Designing a minibinder against a bacterial DUF4263 domain-containing protein

Target sequence: MFRKIHENTELSSIISQCCSENNIEVCLSEGLENCSDDRLLILKPDNYYSSRNMQNPPPAIDCIILVKCSSNESYNIYLIELKDIKSPQGFNKANIVAKFKTVIDDFLSNRFKDIFLKESYCNFNCYFISNPYGFKDMTQSEYDKKIHDEGLKLDYFNSIKPFKFNGKVSFIQSRLPNPMISEC

Starting binder sequence: MDERRARRIIERIKALVPEPYARKIQRAADAGDYREVISIVMRIGDTGLDLSNETLGNLAELWDLVFN

This is the structural model for those sequences.
């Protein structure tokens, strides 16, 4: 898969060194930071759609992160939307859902299907990375407990039909800023 | 809604997630709050914890019972 991406002019142009927006990022484990470029690849699908001369380019997520699993011929794929939202009211759920849907249905499963649908995947994860309540210095577990105990609503995506990709299913899962992705 | 099927799916999910979340899921299920079960599972994670494909598949089945 990675060789085909590097050899494709449209895909190689959207390779990135990191997945970040403003002051929020996806961190890599030490094992991924020290691995060869043949085990990790980050794509910016929003840059693909914005670079085309389309009259009405569809919205797309910020990042696709691909991790080649060390022990088999399979990959973990992460679809990532980063949003520095200042409050829950700034949250546009329909727009975020559309961004994931564009990348799943058009980018991965249509435009570049000969690259992405020819592979085996272990995990398919969709992350929305935001902190709309501004809570600091806590784990995702502590955040979830605080939300539940205080009666704050985090049902942003629980009513959204899960996505399907290459025989896998995933939901849009909310995560606190600076989650870490590890080797597989 | 088929509550027996929902509870069987929840037992499979509880076996796949860490113990603190399994207890939260059980409390929500005991209260009949299956939307809260979905919410708890979708919020599982700290840095580096990915939900397995098996967990997400079971969650999608539960989602269909609750929202269908």
């Amino acid at each position: 898969m990675f060789r085909k991406i590097h050899e494709n002019t449209e895909l190689s142009s959207i390779i990135s060194q990191c997945c970040s927006e403003n002051n929020i990022e996806v961190c890599l484990s030490e094992g991924l930071e020290n691995c060869s470029d043949d085990r990790l690849l980050i794509l910016k699908p929003d840059n693909y759609y914005s670079s085309r001369n389309m009259q009405n380019p569809p919205p797309a997520i910020d990042c696709i992160i691909l991790v080649k699993c060390s022990s088999n011929e399979s990959y973990n794929i992460y679809l990532i939307e980063l949003k520095d939202i200042k409050s829950p009211q700034g949250f546009n759920k329909a727009n975020i859902v559309a961004k994931f849907k564009t990348v799943i249905d058009d980018f991965l499963s249509n435009r570049f299907k000969d690259i992405f649908l020819k592979e085996s995947y272990c995990n398919f994860n969709c992350y929305f990375i935001s902190n709309p309540y501004g809570f600091k210095d806590m784990t995702q577990s502590e955040y979830d407990k605080k939300i539940h105990d205080e009666g704050l609503k985090l049902d942003y995506f629980n009513s959204i039909k899960p996505f399907k990709f290459n025989g896998k299913v995933s939901f849009i899962q909310s995560r606190l800023p600076n989650p870490m992705i590890s080797e597989c | 809604m088929d509550e027996r099927r929902a509870r069987r799916i929840i037992e499979r999910i509880k076996a796949l997630v860490p113990e603190p979340y399994a207890r939260k899921i059980q409390r929500a299920a005991d209260a009949g709050d299956y939307r809260e079960v979905i919410s708890i599972v979708m919020r599982i994670g700290d840095t580096g914890l990915d939900l397995s494909n098996e967990t997400l598949g079971n969650l999608a089945e539960l989602w269909d019972l609750v929202f269908n």

The site combines a target loop running from D155 to P162 with a strand segment around F171. The 68-residue binder meets it mainly through helices 3 and 4 and their connecting loop. Initially, binder M42, L59, A60 and W63 surround target F171, while binder R43 forms a salt bridge with target D144. All edits are in the binder, and residue numbers above 68 belong to the target.

Every structure and outcome here is a prediction, with no measured affinity behind it. Each variant is compared with the parent sequence, the best design so far.

1. K24D with L51S ranks far worse than the starting design. K24 in helix 2 only grazes S141, and loop residue L51 grazes N123, N125 and Q173; neither replacement keeps a lasting contact. The binder repositions toward H148 and loses the hydrogen bond from S39 to D155.

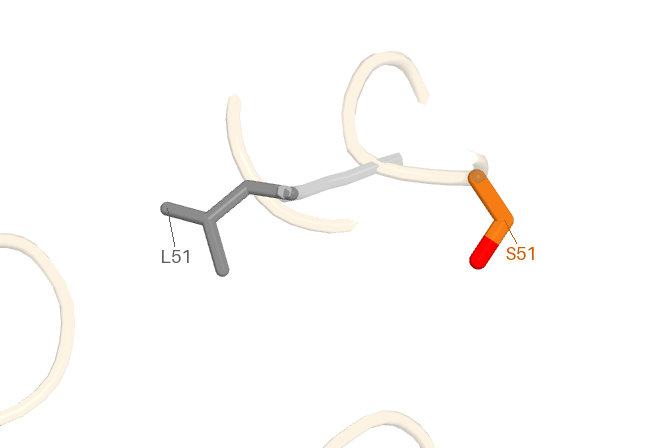
L51S, with the earlier binder overlaid on the new pose, shows the old side chain in gray and the new in orange; no target residue (blue in other close-ups) is near enough to appear. Only one of the repeated predictions is pictured each time, with dashes for its possible hydrogen bonds; the text goes by what most predictions agree on, which may be fewer bonds.

2. S39A with L59Y ranks better and becomes the parent sequence. In helix 3, A39 gives up the hydrogen bond to D155. In helix 4, Y59 reaches P162 as well as F171, plausibly because a broad aromatic ring can span both nonpolar residues. The binder resettles, bringing L51 and L56 against F171 in place of A60 and W63. Neither edit is tested alone.

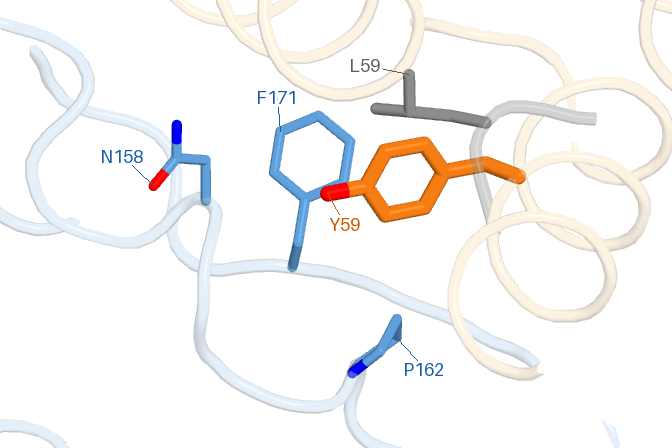
L59Y is shown with target N158, P162 and F171.

3. The variant carrying L56V, Y59L and A60S is predicted to bind far worse. V56 keeps V169 and F171 and adds S170, but L59 loses P162 and the more polar S60 loses V169. M42 also leaves F157, so thinner nonpolar packing is a likely cost.

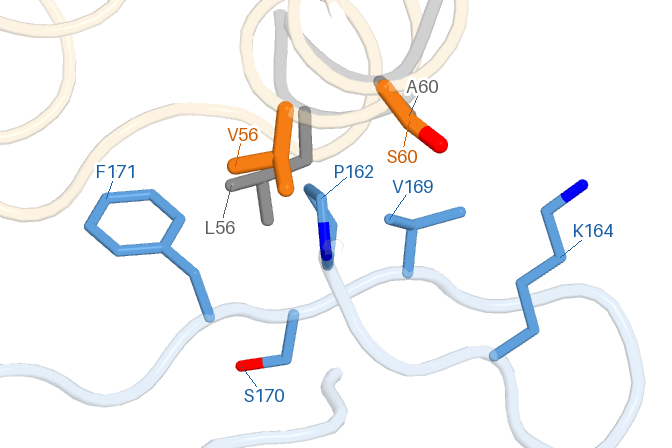
L56V and A60S appear beside target P162, V169, S170 and F171.

4. L56I, A60T and W63M together rank far worse, and the complex cannot be modelled reliably. In the parent sequence, W63 lies along S159 to P162 and hydrogen-bonds to the backbone of N158 and I160. Methionine has neither its broad ring nor its NH donor, although the branched residues at 56 and 60 may also contribute.

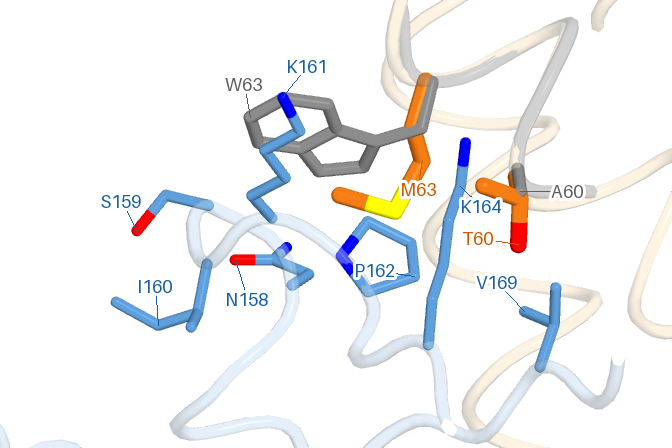
W63M and A60T, overlaid on the earlier pose, are shown with target N158 to P162 and V169.

5. Combining I38V, R43N and Y59K gives a far worse ranking and no dependable binding position. R43 has no stable partner in the parent sequence. The likelier costs are shortening I38, which rests against N158, and placing a charge where Y59 covers P162 and F171.

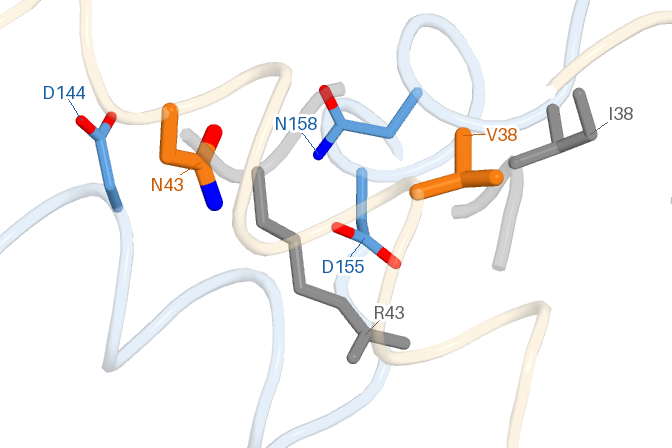
R43N and I38V are drawn with target D144, D155 and N158.

6. M42H with D46A, both in helix 3, ranks far worse. H42 retains methionine's contacts with F157, N158 and F171 and adds a hydrogen bond to the I172 backbone. A46 touches D144 but cannot replace aspartate's hydrogen bond to the S174 backbone, which makes it the more likely liability.

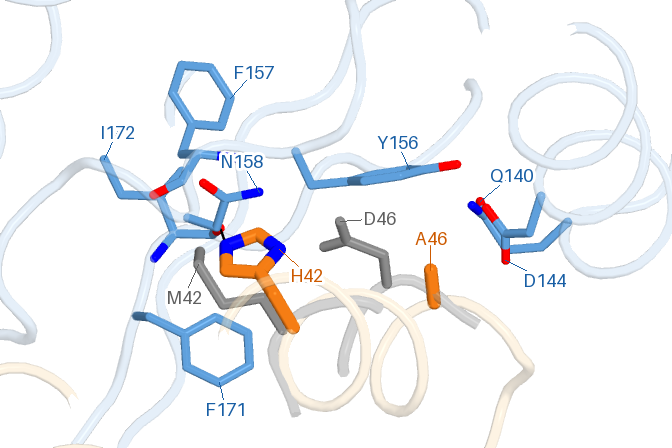
M42H and D46A appear with target D144, F157, N158, F171 and I172.

7. Predicted binding is far worse with V41L, Y59I and A60N, and the binder's placement becomes uncertain. V41 only brushes F171 in the parent sequence. The other edits remove the ring over P162 and F171 and put a polar amide where A60 meets P162 and V169; either could disturb this nonpolar patch.

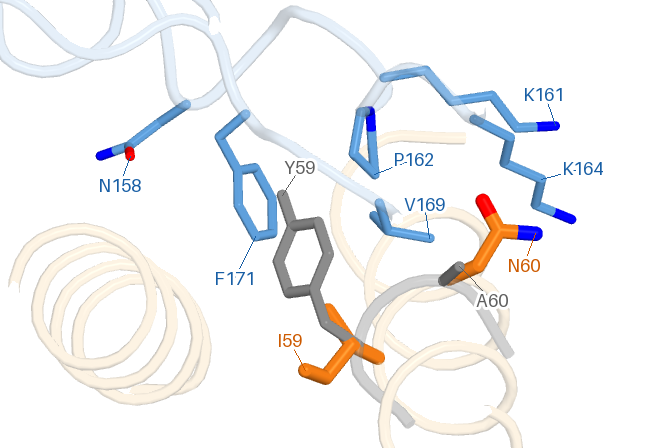
Y59I and A60N are shown near target P162, V169 and F171.

8. L51E with N53L also ranks far worse, without a trustworthy model of the complex. Glutamate brings a charge to the position where L51 contacts F171. Leucine, in turn, lacks the amide with which N53, in helix 4, hydrogen-bonds to the C122 backbone.

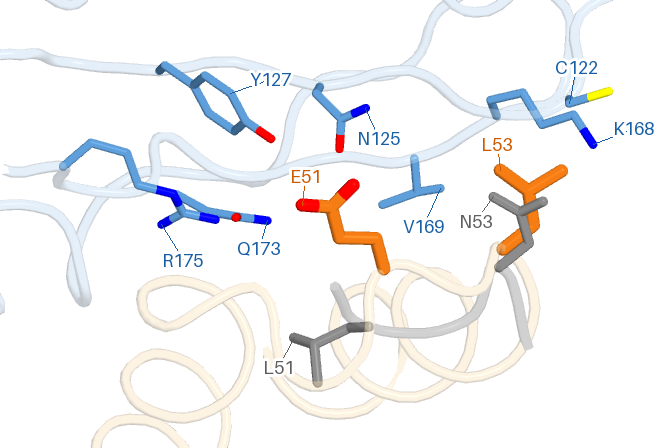
N53L and L51E, overlaid on the earlier pose, are drawn with target C122, K168, V169 and Q173.

9. The edits V41M, D50E and Y59H yield a far worse ranking. Loop residue D50 only skims Y127, whereas the longer E50 hydrogen-bonds to Y78. However, M41 finds no partner, H59 keeps F171 but loses P162, and N53 trades its bond to C122 for contact with K168. These losses apparently outweigh the gains.

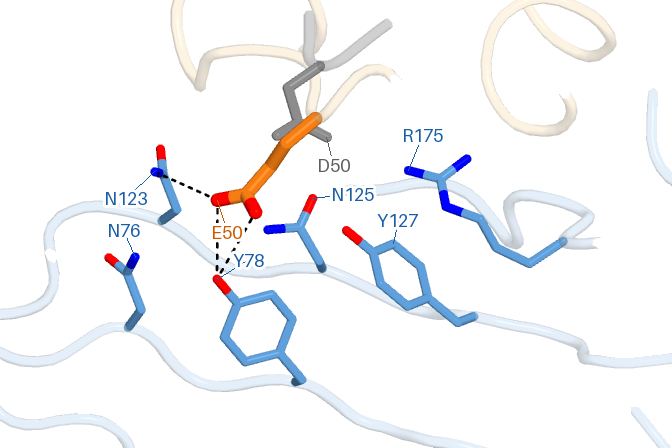
D50E is shown with target Y78, N123, N125 and Y127.

10. A variant with M42Q, D46A and Y59F is predicted to bind far worse, and no reliable arrangement emerges. It puts an amide between F157 and F171 and again removes the side chain that bonds to S174. Since F59 keeps the ring and drops only the hydroxyl, an aromatic residue there is evidently not enough by itself.

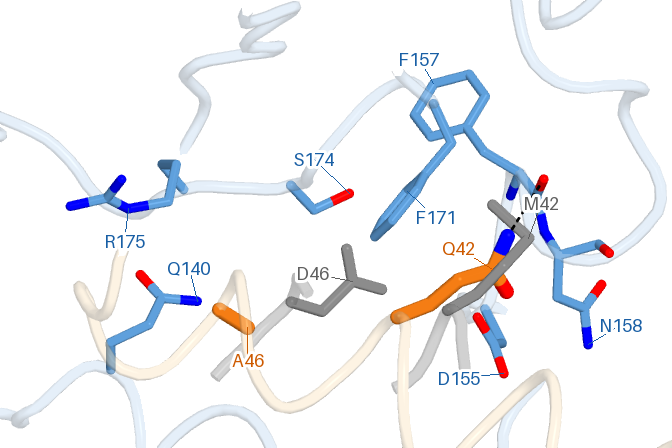
M42Q and D46A appear with target F157, N158, F171 and S174.

11. G45F with A60Q ranks far worse and leaves the binding position unresolved. G45, in helix 3, lies close enough to R175 to hydrogen-bond through its backbone, and A60 sits against P162 and V169. Such large replacements may crowd both places.

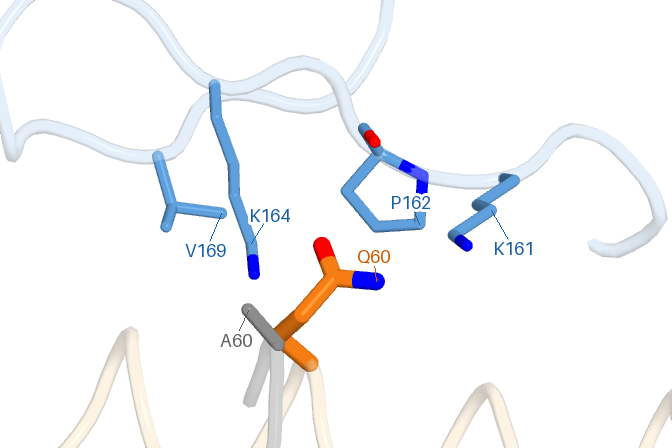
A60Q is drawn with target K161, P162, K164 and V169.

12. With D46V, A60V and D64N, the ranking is far worse and the modelled complex is unreliable. Valine cannot make the D46 side-chain bond to S174, and at position 60 it adds branching beside P162 and V169. D64 has only marginal contact with K161, so its part is unclear.

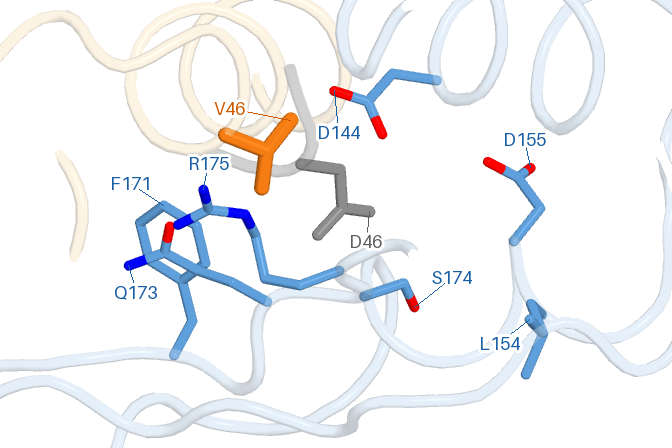
D46V is shown with target Q173, S174 and R175.

13. L51V, L56M and Y59A together rank worse. V51 loses F171, M56 exchanges V169 for Q173, and A59 no longer reaches P162. The binder moves, bringing I38 and W63 onto F171, but the hydrogen bonds from G45 to R175, D46 to S174 and W63 to I160 disappear. Nonpolar side chains may thus help hold polar contacts in register.

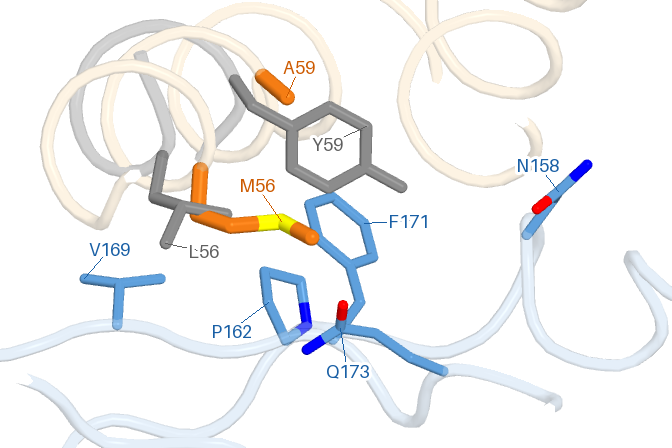
L56M and Y59A appear with target P162, V169, F171 and Q173.

14. R43E, G48A and A60R produce a far worse ranking, with no credible placement of the binder. R43 lacks a lasting contact in the parent sequence, and loop residue G48 only grazes R175. The clearest suspect is the long, charged arginine in the nonpolar space that A60 occupies.

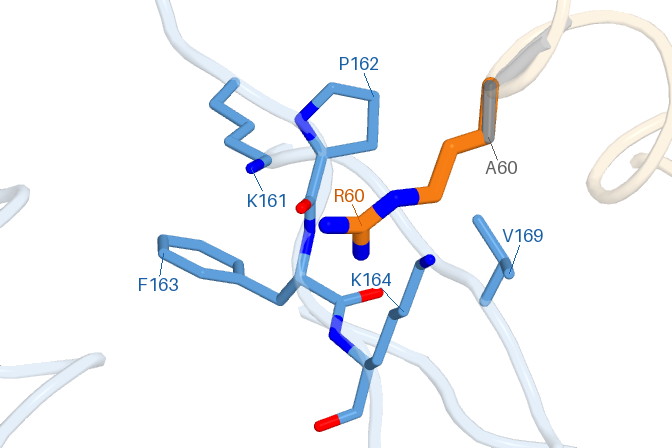
A60R, overlaid on the earlier pose, is shown with target P162, K164 and V169.

15. The variant with P20S, D50Q and F67Y is predicted to bind far better and becomes the parent sequence. Q50 replaces a faint contact with Y127 by lying against N123 and hydrogen-bonding to N125; its neutral amide, able to donate and accept bonds, plausibly suits these asparagines. At the end of helix 4, Y67 keeps S159 and adds N158, while N53 gains K168. Position 20 makes no lasting contact before or after, and the credit cannot be divided.

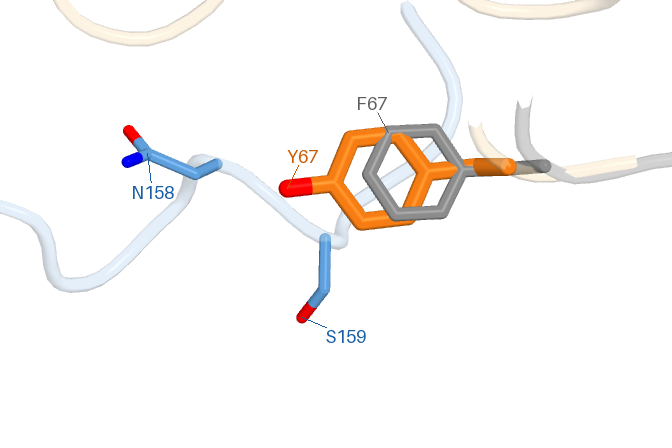
F67Y is drawn with target N158 and S159.

16. I38K with W63I ranks far worse than this new parent sequence, and the complex is poorly defined. Lysine adds charge where I38 brushes N158. Isoleucine, though hydrophobic, cannot reproduce tryptophan's broad cover of S159 to P162 or its side-chain hydrogen bonding.

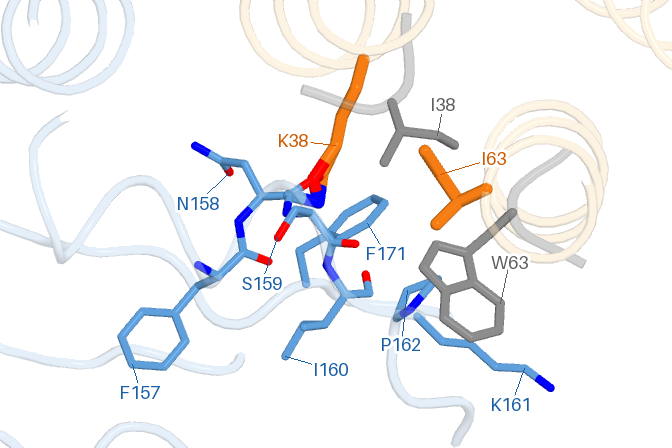
W63I and I38K appear with target F157 to P162 and F171.

17. L51T, G57M and W63Y likewise rank far worse, with no dependable pose. T51 offers F171 less nonpolar surface, and M57 adds bulk where glycine skims V169. Tyrosine is aromatic and can donate a hydrogen bond, but its geometry may not match that of W63.

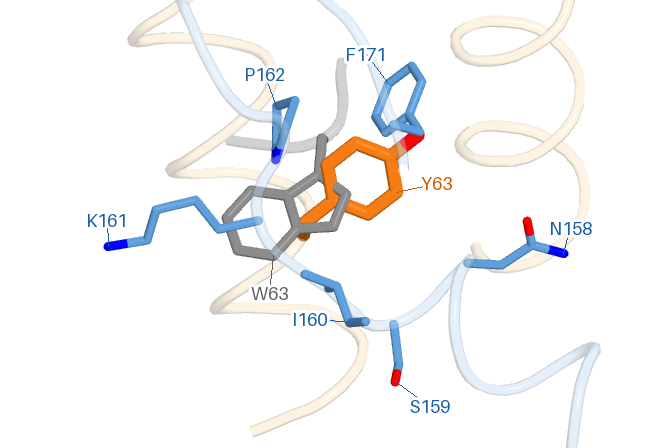
W63Y is shown with target N158 to P162 and F171.

18. V41I, M42H and G45A, all in helix 3, rank better and are carried forward. I41 turns a glancing contact with F171 into a firm one, and H42 keeps F157, N158 and F171. A45 adds F171 and Q173 while preserving the backbone bond to R175, suggesting room for a methyl group. I38 settles against N158, though D46 loses a backbone bond to Q140. Histidine's presence here supports the inference that D46A was the liability in variant 6.

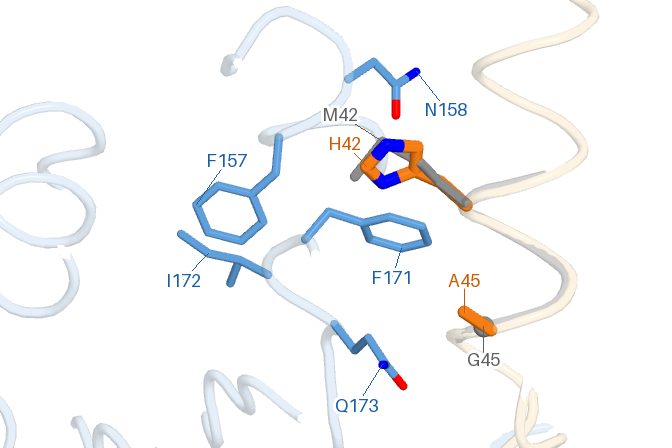
M42H and G45A are drawn with target F157, N158, F171, I172 and Q173.

Variant 18 is the best design overall. It ranks far better than the start, has a confidently predicted interface, and carries P20S, S39A, V41I, M42H, G45A, D50Q, L59Y and F67Y.

Final binder sequence: MDERRARRIIERIKALVPESYARKIQRAADAGDYREVIAIIHRIADTGLQLSNETLGNYAELWDLVYN

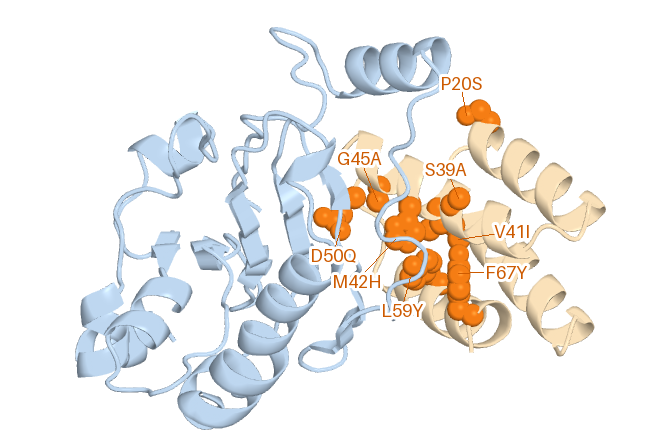
The final complex shows the target in pale blue, the binder in pale orange, and side chains changed from the start as orange spheres.

The predictions favor a binder that encloses target F171 and extends its nonpolar cover to P162 and V169. Binder I41, H42, A45, L51, L56 and Y59 surround F171, with Y59 also reaching P162 and a small alanine at 60 fitting against P162 and V169. Along the target loop, they favor tryptophan at 63 for its breadth and backbone hydrogen bonding, accompanied by tyrosine at 67. At the edges, they favor polar side chains with defined partners: D46 for the S174 backbone, Q50 for N125 and N53 for the C122 backbone.

The models argue against bulk at 45, anything larger than alanine at 60, shorter or polar residues at 51, and replacing D46, Y59 or W63. Because every variant combines edits, these preferences are inferences about individual positions.